The target is the MOSC domain of molybdenum cofactor sulfurase from Arabidopsis thaliana.

Target sequence: CKLLRYSSSTSKDCLNRNKSPGLCRDLESNINFANEAQFLLISEESVADLNRRLEAKDEDYKRAHEKLNPHRFRPNLVISGGEPYGEDKWKTVKIGDNHFTSLGGCNRCQMINISNEAGLVKKSNEPLTTLASYRRVKGKILFGTLLRYEIDEKRQCWIGVGEEVNPD

Starting minibinder sequence: GMRLVIMRFPSGAVVFSIRIDFYPAGRLVYGRVEINFTERGRPERIVVRLPARTRREAERKIIRLIAEIFRTEGSLADLLRRYQ

In silico complex, binder last:
């Protein structure tokens, strides 16, 4: 997926409205981000749970909207085989032989409400409104987990699709 | 168990694997990054070798490369080839 970053003014506006601890991948513009290898991780199970919540709101929503897929959240890593939101509690995680440190949840803003279908940009108040109802922590709306890649000084590092994901 | 299903960079590249290793060559240390990916329907395998004076410097160059990848709106292949 192409980088779907907002203009820098739009990114700053979102960040200013969410003044709580945590990181926002959509809005991150600080110098330290430029010097870190951060990966956004989304689980298929967390997206599936969000879809169930959206559909439970009413049948009109279910009929009017396609299911969200993980791409909506612009992840770098998508995993499967765990419990919904299990990644919220990770401190570290190993993917294959690669180690990552959790930097906490990814703060989401209105940008996830925008979809691009056949070159047409569509905007709504979902999924952010539903996420806000159960994912708000100190003014942040958290979905997805930001990971810092840790280079191992003593060995080769290999990461590939299909590798096991093992949190500690 | 849990498994990695998709790996992507903001350029839109779908990445199958990334391999990083370090090796001495003369008075230098090289950080070697090999990325296997598909971009715009084309499979690519690109190797980047980053010379450094020390292992720690090579690590920093690799982290900076990855950070640049996350900022890149254009082709990942084009970016990586500039490092070759």

All structures and binding outcomes described here were computed, and none was measured.

## Candidate 1: Gly1 to Thr

The binder's first residue, Gly1, lay in a loop and only grazed target Ser80 and Gly81. With Thr in its place, the binder was predicted to bind more readily. Thr1 rested against target Glu164, and either this contact or the loss of glycine's flexibility just before the first strand may have helped. This candidate became the parent sequence, the base for further mutations.

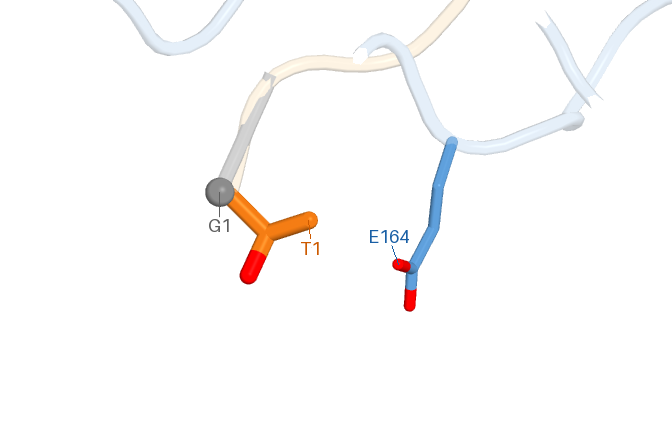
Gly1 to Thr is shown beside target Glu164, with old side chains gray, new ones orange and target residues blue in the close-ups. Dashes in these pictures mark polar contacts in a single prediction; a bond that most other predictions lack is treated as absent in the text.

## Candidate 2: Arg64 to Ala

Arg64, in the binder's first helix, lightly brushed target Ala34 and Asn35. The Ala variant's predicted binding paralleled that of the parent sequence. Ala64 had no lasting contact with the target, which suggests that the long, charged arginine had contributed little. The mutation was not kept.

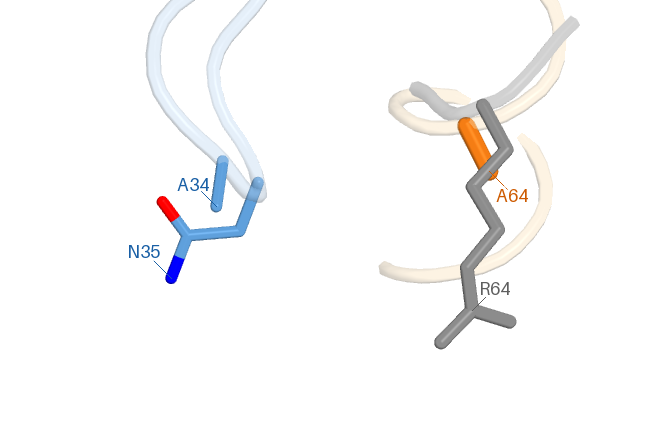
Arg64 to Ala is shown with target Ala34 and Asn35.

## Candidate 3: Val15 to Leu

Val15, on the binder's second strand, made only glancing contact with target Val161. The Leu variant was modelled as a far weaker binder than the parent sequence and was dropped. Leu15 touched Val161 just as lightly, while binder Phe70 lost its packing against target Gln38. The local contacts do not explain so large a decline, though valine's branch near the backbone may suit this strand better than leucine's shape does.

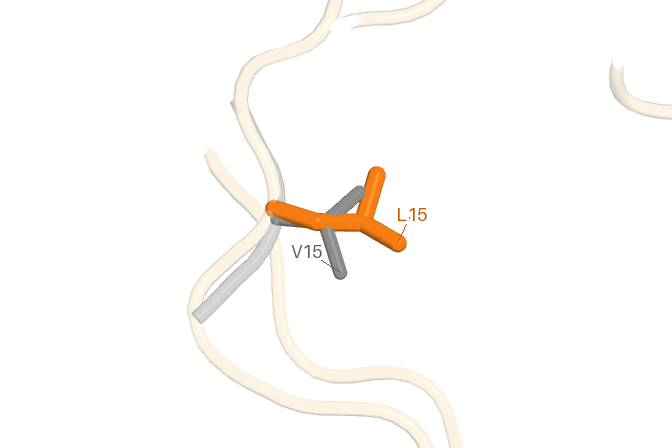
Val15 to Leu is shown with no target residue near enough to be drawn.

## Candidate 4: Arg8 to Gln and Ile18 to Met

On the binder's first strand, Arg8 leaned on target His71 and hydrogen-bonded through its backbone to target Asn76. On the second, Ile18 packed against target Ile159 and shared a backbone hydrogen bond with it. Together, the mutations were predicted to make the binder neither tighter nor looser.

Gln8 gave up the His71 contact but retained the Asn76 bonds, and Met18 reproduced both interactions with Ile159. The pair was probably tolerated because backbone bonds can survive a change of side chain. The parent sequence stayed as it was.

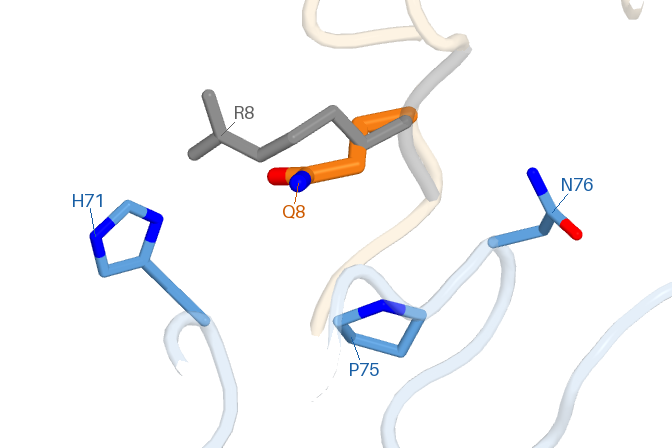
Arg8 to Gln is shown near target His71, Pro75 and Asn76.

## Candidate 5: Ile6 to Ser and Phe16 to Pro

Binder Ile6, on the first strand, lay against target Val78 and paired with its backbone. Binder Phe16, on the second, paired with the backbone of target Val161. Under the double mutation, the modelled interaction was essentially unaffected.

Ser6 and Pro16 preserved those contacts. Proline lacks an amide hydrogen and often disrupts strands, but its carbonyl can still accept a hydrogen bond, which may be all this position required. Neither mutation was carried forward.

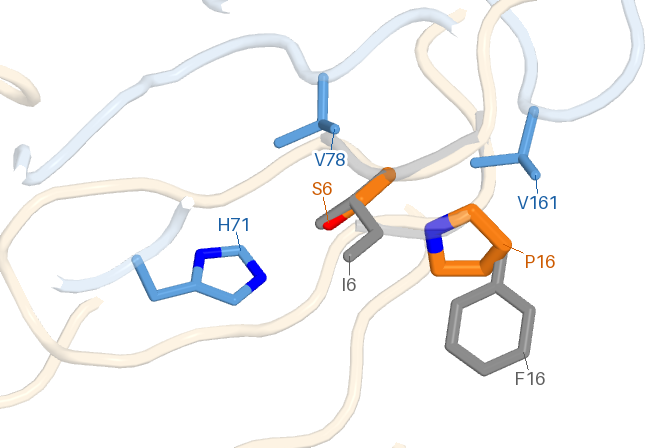
Ile6 to Ser and Phe16 to Pro are shown with target His71, Val78 and Val161.

## Candidate 6: Thr1 to Asn and Ser17 to Tyr

The binder's terminal Thr1 touched target Glu164, and its second-strand Ser17 sat against target Trp158. Once Asn and Tyr were in the sequence, predicted affinity was higher, and this candidate became the parent sequence.

Asn1 only skimmed target Ser80, Gly81 and Glu164, while Tyr17 stayed against Trp158. An aromatic ring offers tryptophan a broader surface than serine does, a plausible source of the gain. Because the mutations arrived together, however, neither can be credited alone.

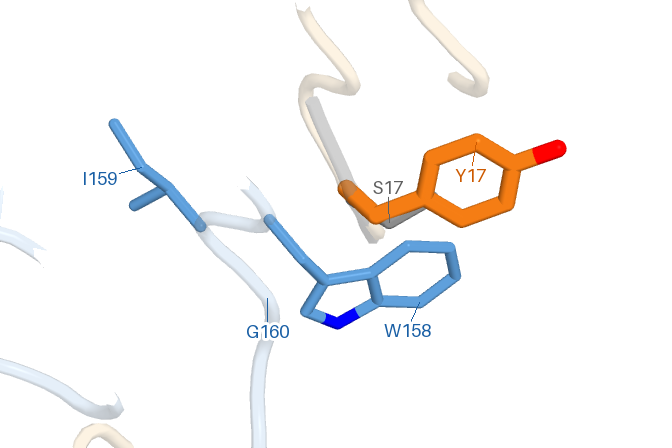
Ser17 to Tyr is shown beside target Trp158, Ile159 and Gly160.

## Candidate 7: Glu59 to Val

Glu59, in the binder's first helix, rested on target Ile151. Carrying Val instead, the binder was expected to bind much as before. Val59 contacted both Ile151 and target Glu153, while binder Arg3 lost its salt bridge to target Glu164. A nonpolar side chain suits an isoleucine neighbour, but any benefit may have been offset elsewhere. Glu59 was retained.

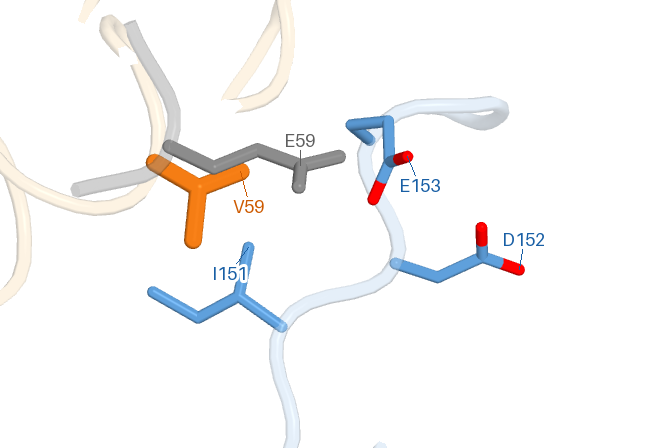
Glu59 to Val is shown with target Ile151, Asp152 and Glu153.

## Candidate 8: Ala67 to Arg

Further along that helix, the binder's small Ala67 sat against target Ala34. In predicted binding, the Arg variant fell far below the parent sequence, and it was discarded.

Arg67 still touched Ala34 and added a hydrogen bond to its backbone, but binder Ile63, a turn away, lost contact with target Asn35 and Glu36. The bulky arginine probably kept the helix from settling against this target loop. A new hydrogen bond need not repay the packing lost around it.

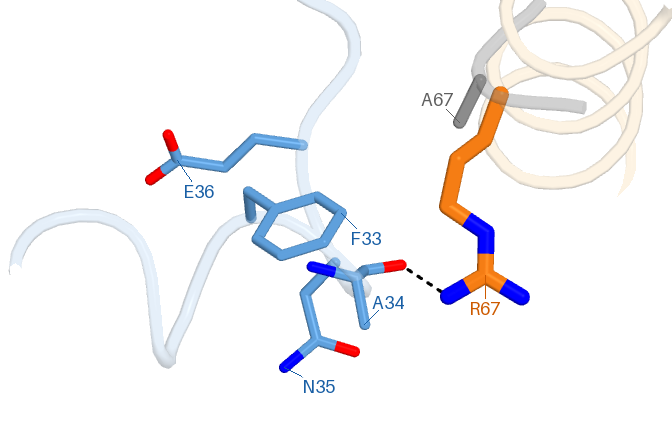
Ala67 to Arg is shown beside target Phe33, Ala34, Asn35 and Glu36.

## Candidate 9: Pro10 to Tyr and Arg64 to Tyr

Binder Pro10, in the loop after the first strand, scarcely reached target Asn76. In this parent sequence, Arg64 on the binder's helix hydrogen-bonded to target Asn35. The double Tyr variant was computed to be a much weaker binder.

Tyr10 packed against and hydrogen-bonded to target Asn16 and Asn76, and also bonded to the backbone of target Gln38. Tyr64 met target Leu3 and Leu4. The binder shifted on the target, and its own Arg3 and Leu4 lost side-chain contacts with target Glu164 and Val161, respectively. Accommodating the rings may have strained the original fit, although their separate effects are unknown. Both were set aside.

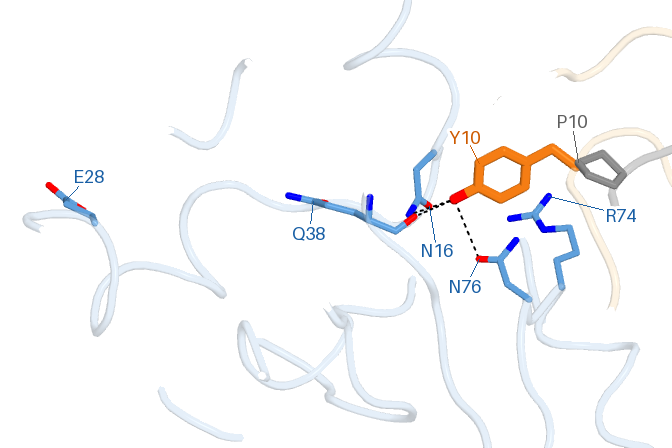
Pro10 to Tyr is shown among target Asn16, Glu28, Gln38, Arg74 and Asn76.

## Candidate 10: Phe70 to Leu

Phe70, on the binder's first helix, nestled against target Gln38, Phe39 and Asn76. The prediction was that Leu made a slightly tighter binder, and this candidate became the parent sequence.

Leu70 held those contacts and added target Ala37. On the binder's first strand, Phe9 now reached target Phe39, and Ile6 and Arg8 reached target His71. A smaller, still hydrophobic side chain may have let helix and strand fit a little more closely.

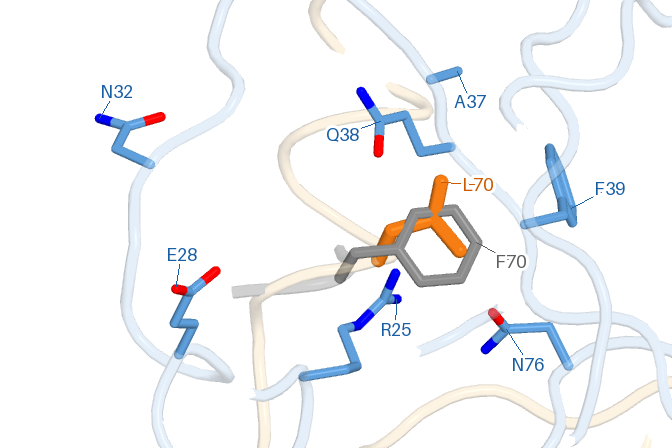
Phe70 to Leu is shown with target Arg25, Glu28, Asn32, Ala37, Gln38, Phe39 and Asn76.

## Candidate 11: Met2 to Arg

Met2, in the binder's opening loop, lay among target Gly81, Gly82, Trp90, Val165 and Pro167 and paired with the Val165 backbone. With Arg there, the computed interaction was neither favoured nor disfavoured.

Arg2 lost Gly81 and Pro167 but maintained the other contacts, including the backbone bond. The nonpolar stem of arginine probably stood in for much of the methionine. The parent sequence kept Met2.

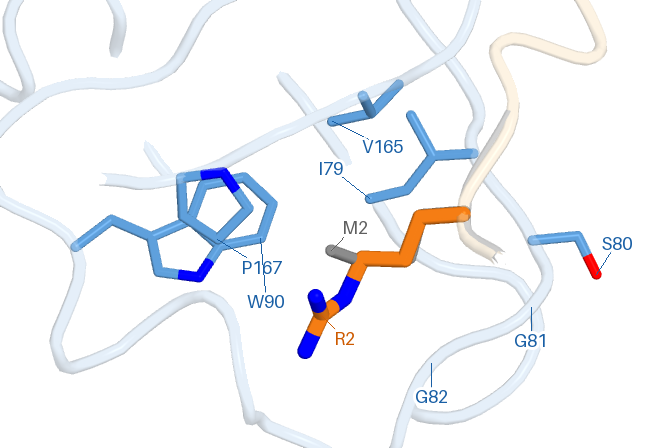
Met2 to Arg is shown among target Ile79, Ser80, Gly81, Gly82, Trp90, Val165 and Pro167.

## Candidate 12: Ile18 to Leu and Ile20 to Phe

On the binder's second strand, Ile18 and Ile20 formed backbone hydrogen bonds with target Ile159 and Cys157, respectively, and Ile20 also touched target Tyr149. With both mutations in place, modelled affinity was about the same.

The old contacts persisted, and each new side chain also packed against its backbone partner. Binder Phe22, however, came away from target Ile151, so packing may have been redistributed more than improved. Neither mutation was adopted.

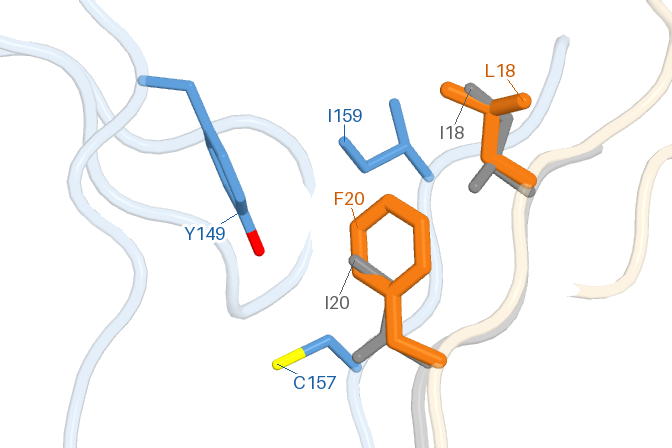
Ile18 to Leu and Ile20 to Phe are shown with target Tyr149, Cys157 and Ile159.

## Candidate 13: Val5 to Leu and Arg8 to Leu

On the binder's first strand, Val5 touched target Val78 and Ile79 and paired with the Val78 backbone. Binder Arg8 rested on target His71 and bonded through its backbone to target Asn76. With Leu at both positions, the binder was predicted to engage the target about as readily as before.

Leu5 packed against target Glu44, Ile79 and Ser80 and kept its backbone bond, while Leu8 matched arginine's contacts. Here too, strand pairing seemed to matter more than side-chain identity. The parent sequence was unchanged.

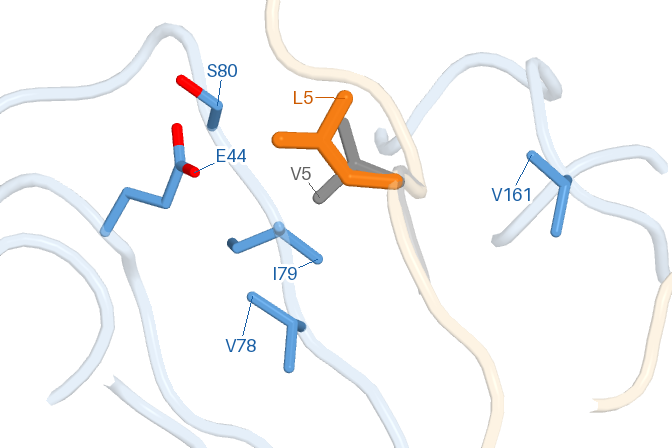
Val5 to Leu is shown near target Glu44, Val78, Ile79, Ser80 and Val161.

## Candidate 14: Met7 to Leu

Met7 extended from the binder's first strand to target Leu77 and Ile159. The Leu variant's computed binding was on a par with that of the parent sequence. Leu7 made only faint contact with those residues and with target Phe39, Asn76 and Val161. Close packing by methionine was apparently dispensable, at least with another hydrophobic residue in its place. The mutation was not retained.

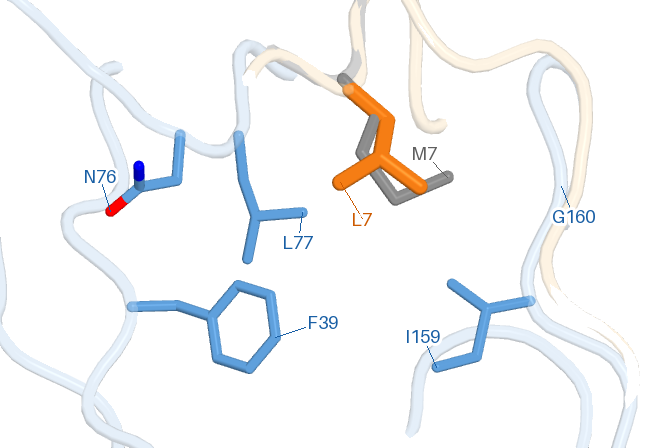
Met7 to Leu is shown with target Phe39, Asn76, Leu77, Ile159 and Gly160.

## Candidate 15: Leu4 to Glu

Binder Leu4, on the first strand, sat against target Leu77, Ile95 and Val161 and paired with the backbone of target Gly162 and Glu163. The Glu variant was predicted to differ little from the parent sequence in binding.

Glu4 kept all these contacts and added a hydrogen bond to the Val161 backbone. Placing a charge among hydrophobic residues is usually costly, and the extra bond may have compensated. Leu4 stayed in the parent sequence.

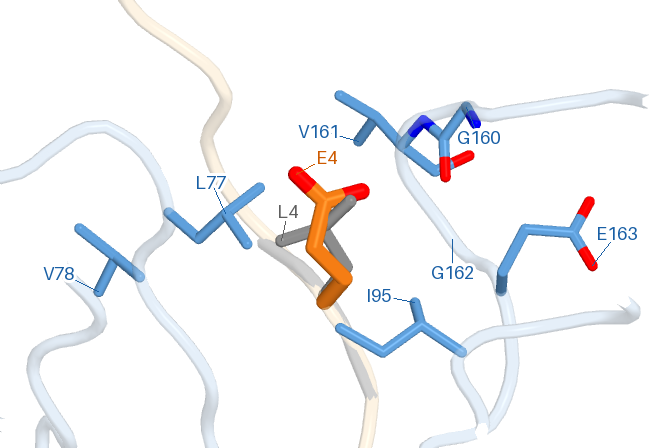
Leu4 to Glu is shown among target Leu77, Val78, Ile95, Gly160, Val161, Gly162 and Glu163.

## Candidate 16: Tyr17 to Met and Leu70 to Ser

Tyr17, on the binder's second strand, lay against target Trp158, while Leu70 on its helix touched target Ala37, Gln38, Phe39 and Asn76. The two mutations left predicted binding neither clearly tighter nor looser, and they were not kept.

Met17 remained on Trp158, but Ser70 held only Gln38. Elsewhere, binder Pro10 gained contact with target Arg25, and binder Phe16 with target Val161. The contacts do not clearly explain why losing so much packing at position 70 was tolerated.

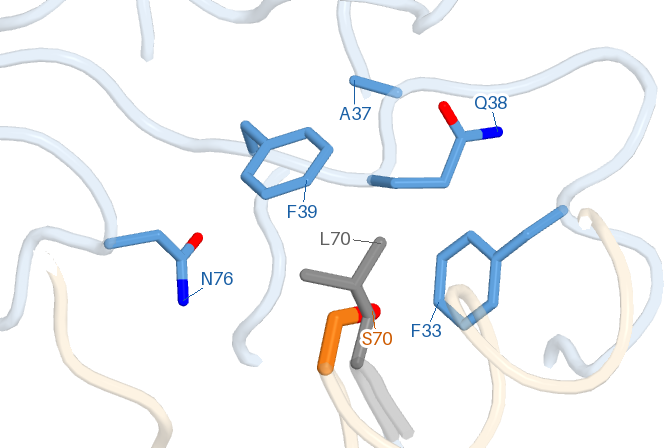
Leu70 to Ser is shown with target Phe33, Ala37, Gln38, Phe39 and Asn76.

## The final design and the target's preferences

Candidate 10 was the best overall, differing from the start by Gly1 to Asn, Ser17 to Tyr and Phe70 to Leu. Its predicted binding was far better than that of the starting design, and its interface was modelled with confidence.

Final sequence: NMRLVIMRFPSGAVVFYIRIDFYPAGRLVYGRVEINFTERGRPERIVVRLPARTRREAERKIIRLIAEILRTEGSLADLLRRYQ

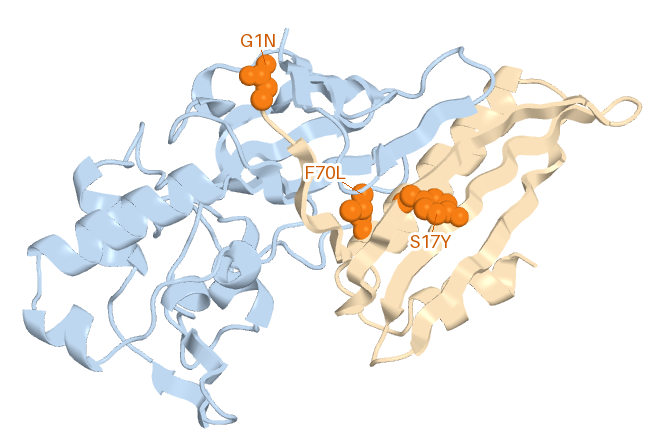
The whole final complex is shown with the target pale blue, the binder pale orange and the side chains that differ from the start as orange spheres.

The predictions favour a binder that pairs its backbone with two stretches of the target. Binder residues 3 to 8 ran along target Asn76 to Ser80, binder residues 16 to 22 ran along target Arg155 to Val161, and binder Met2 and Leu4 added bonds between target Gly162 and Val165. The best design placed hydrophobic side chains at binder positions 2, 4 to 7, 18 and 20, yet each tolerated replacement, sometimes by a polar or charged residue, while the backbone bonds held. The favoured variants also had Thr or Asn at binder position 1 and a large side chain at 17 against target Trp158, though position 17 was never changed alone.

On the binder's helix, the predictions favour a largely nonpolar face, with Ile62, Ile63 and Ile66 covering the target surface from Asn35 and Phe39 across to Tyr149 and Ile151. Small Ala suited binder position 67, and Leu was slightly preferred to Phe at 70. The binder changes to avoid are Arg at 67, Leu in place of Val15, and paired tyrosines at 10 and 64. Each sharply lowered predicted binding, even where the new side chains added hydrogen bonds.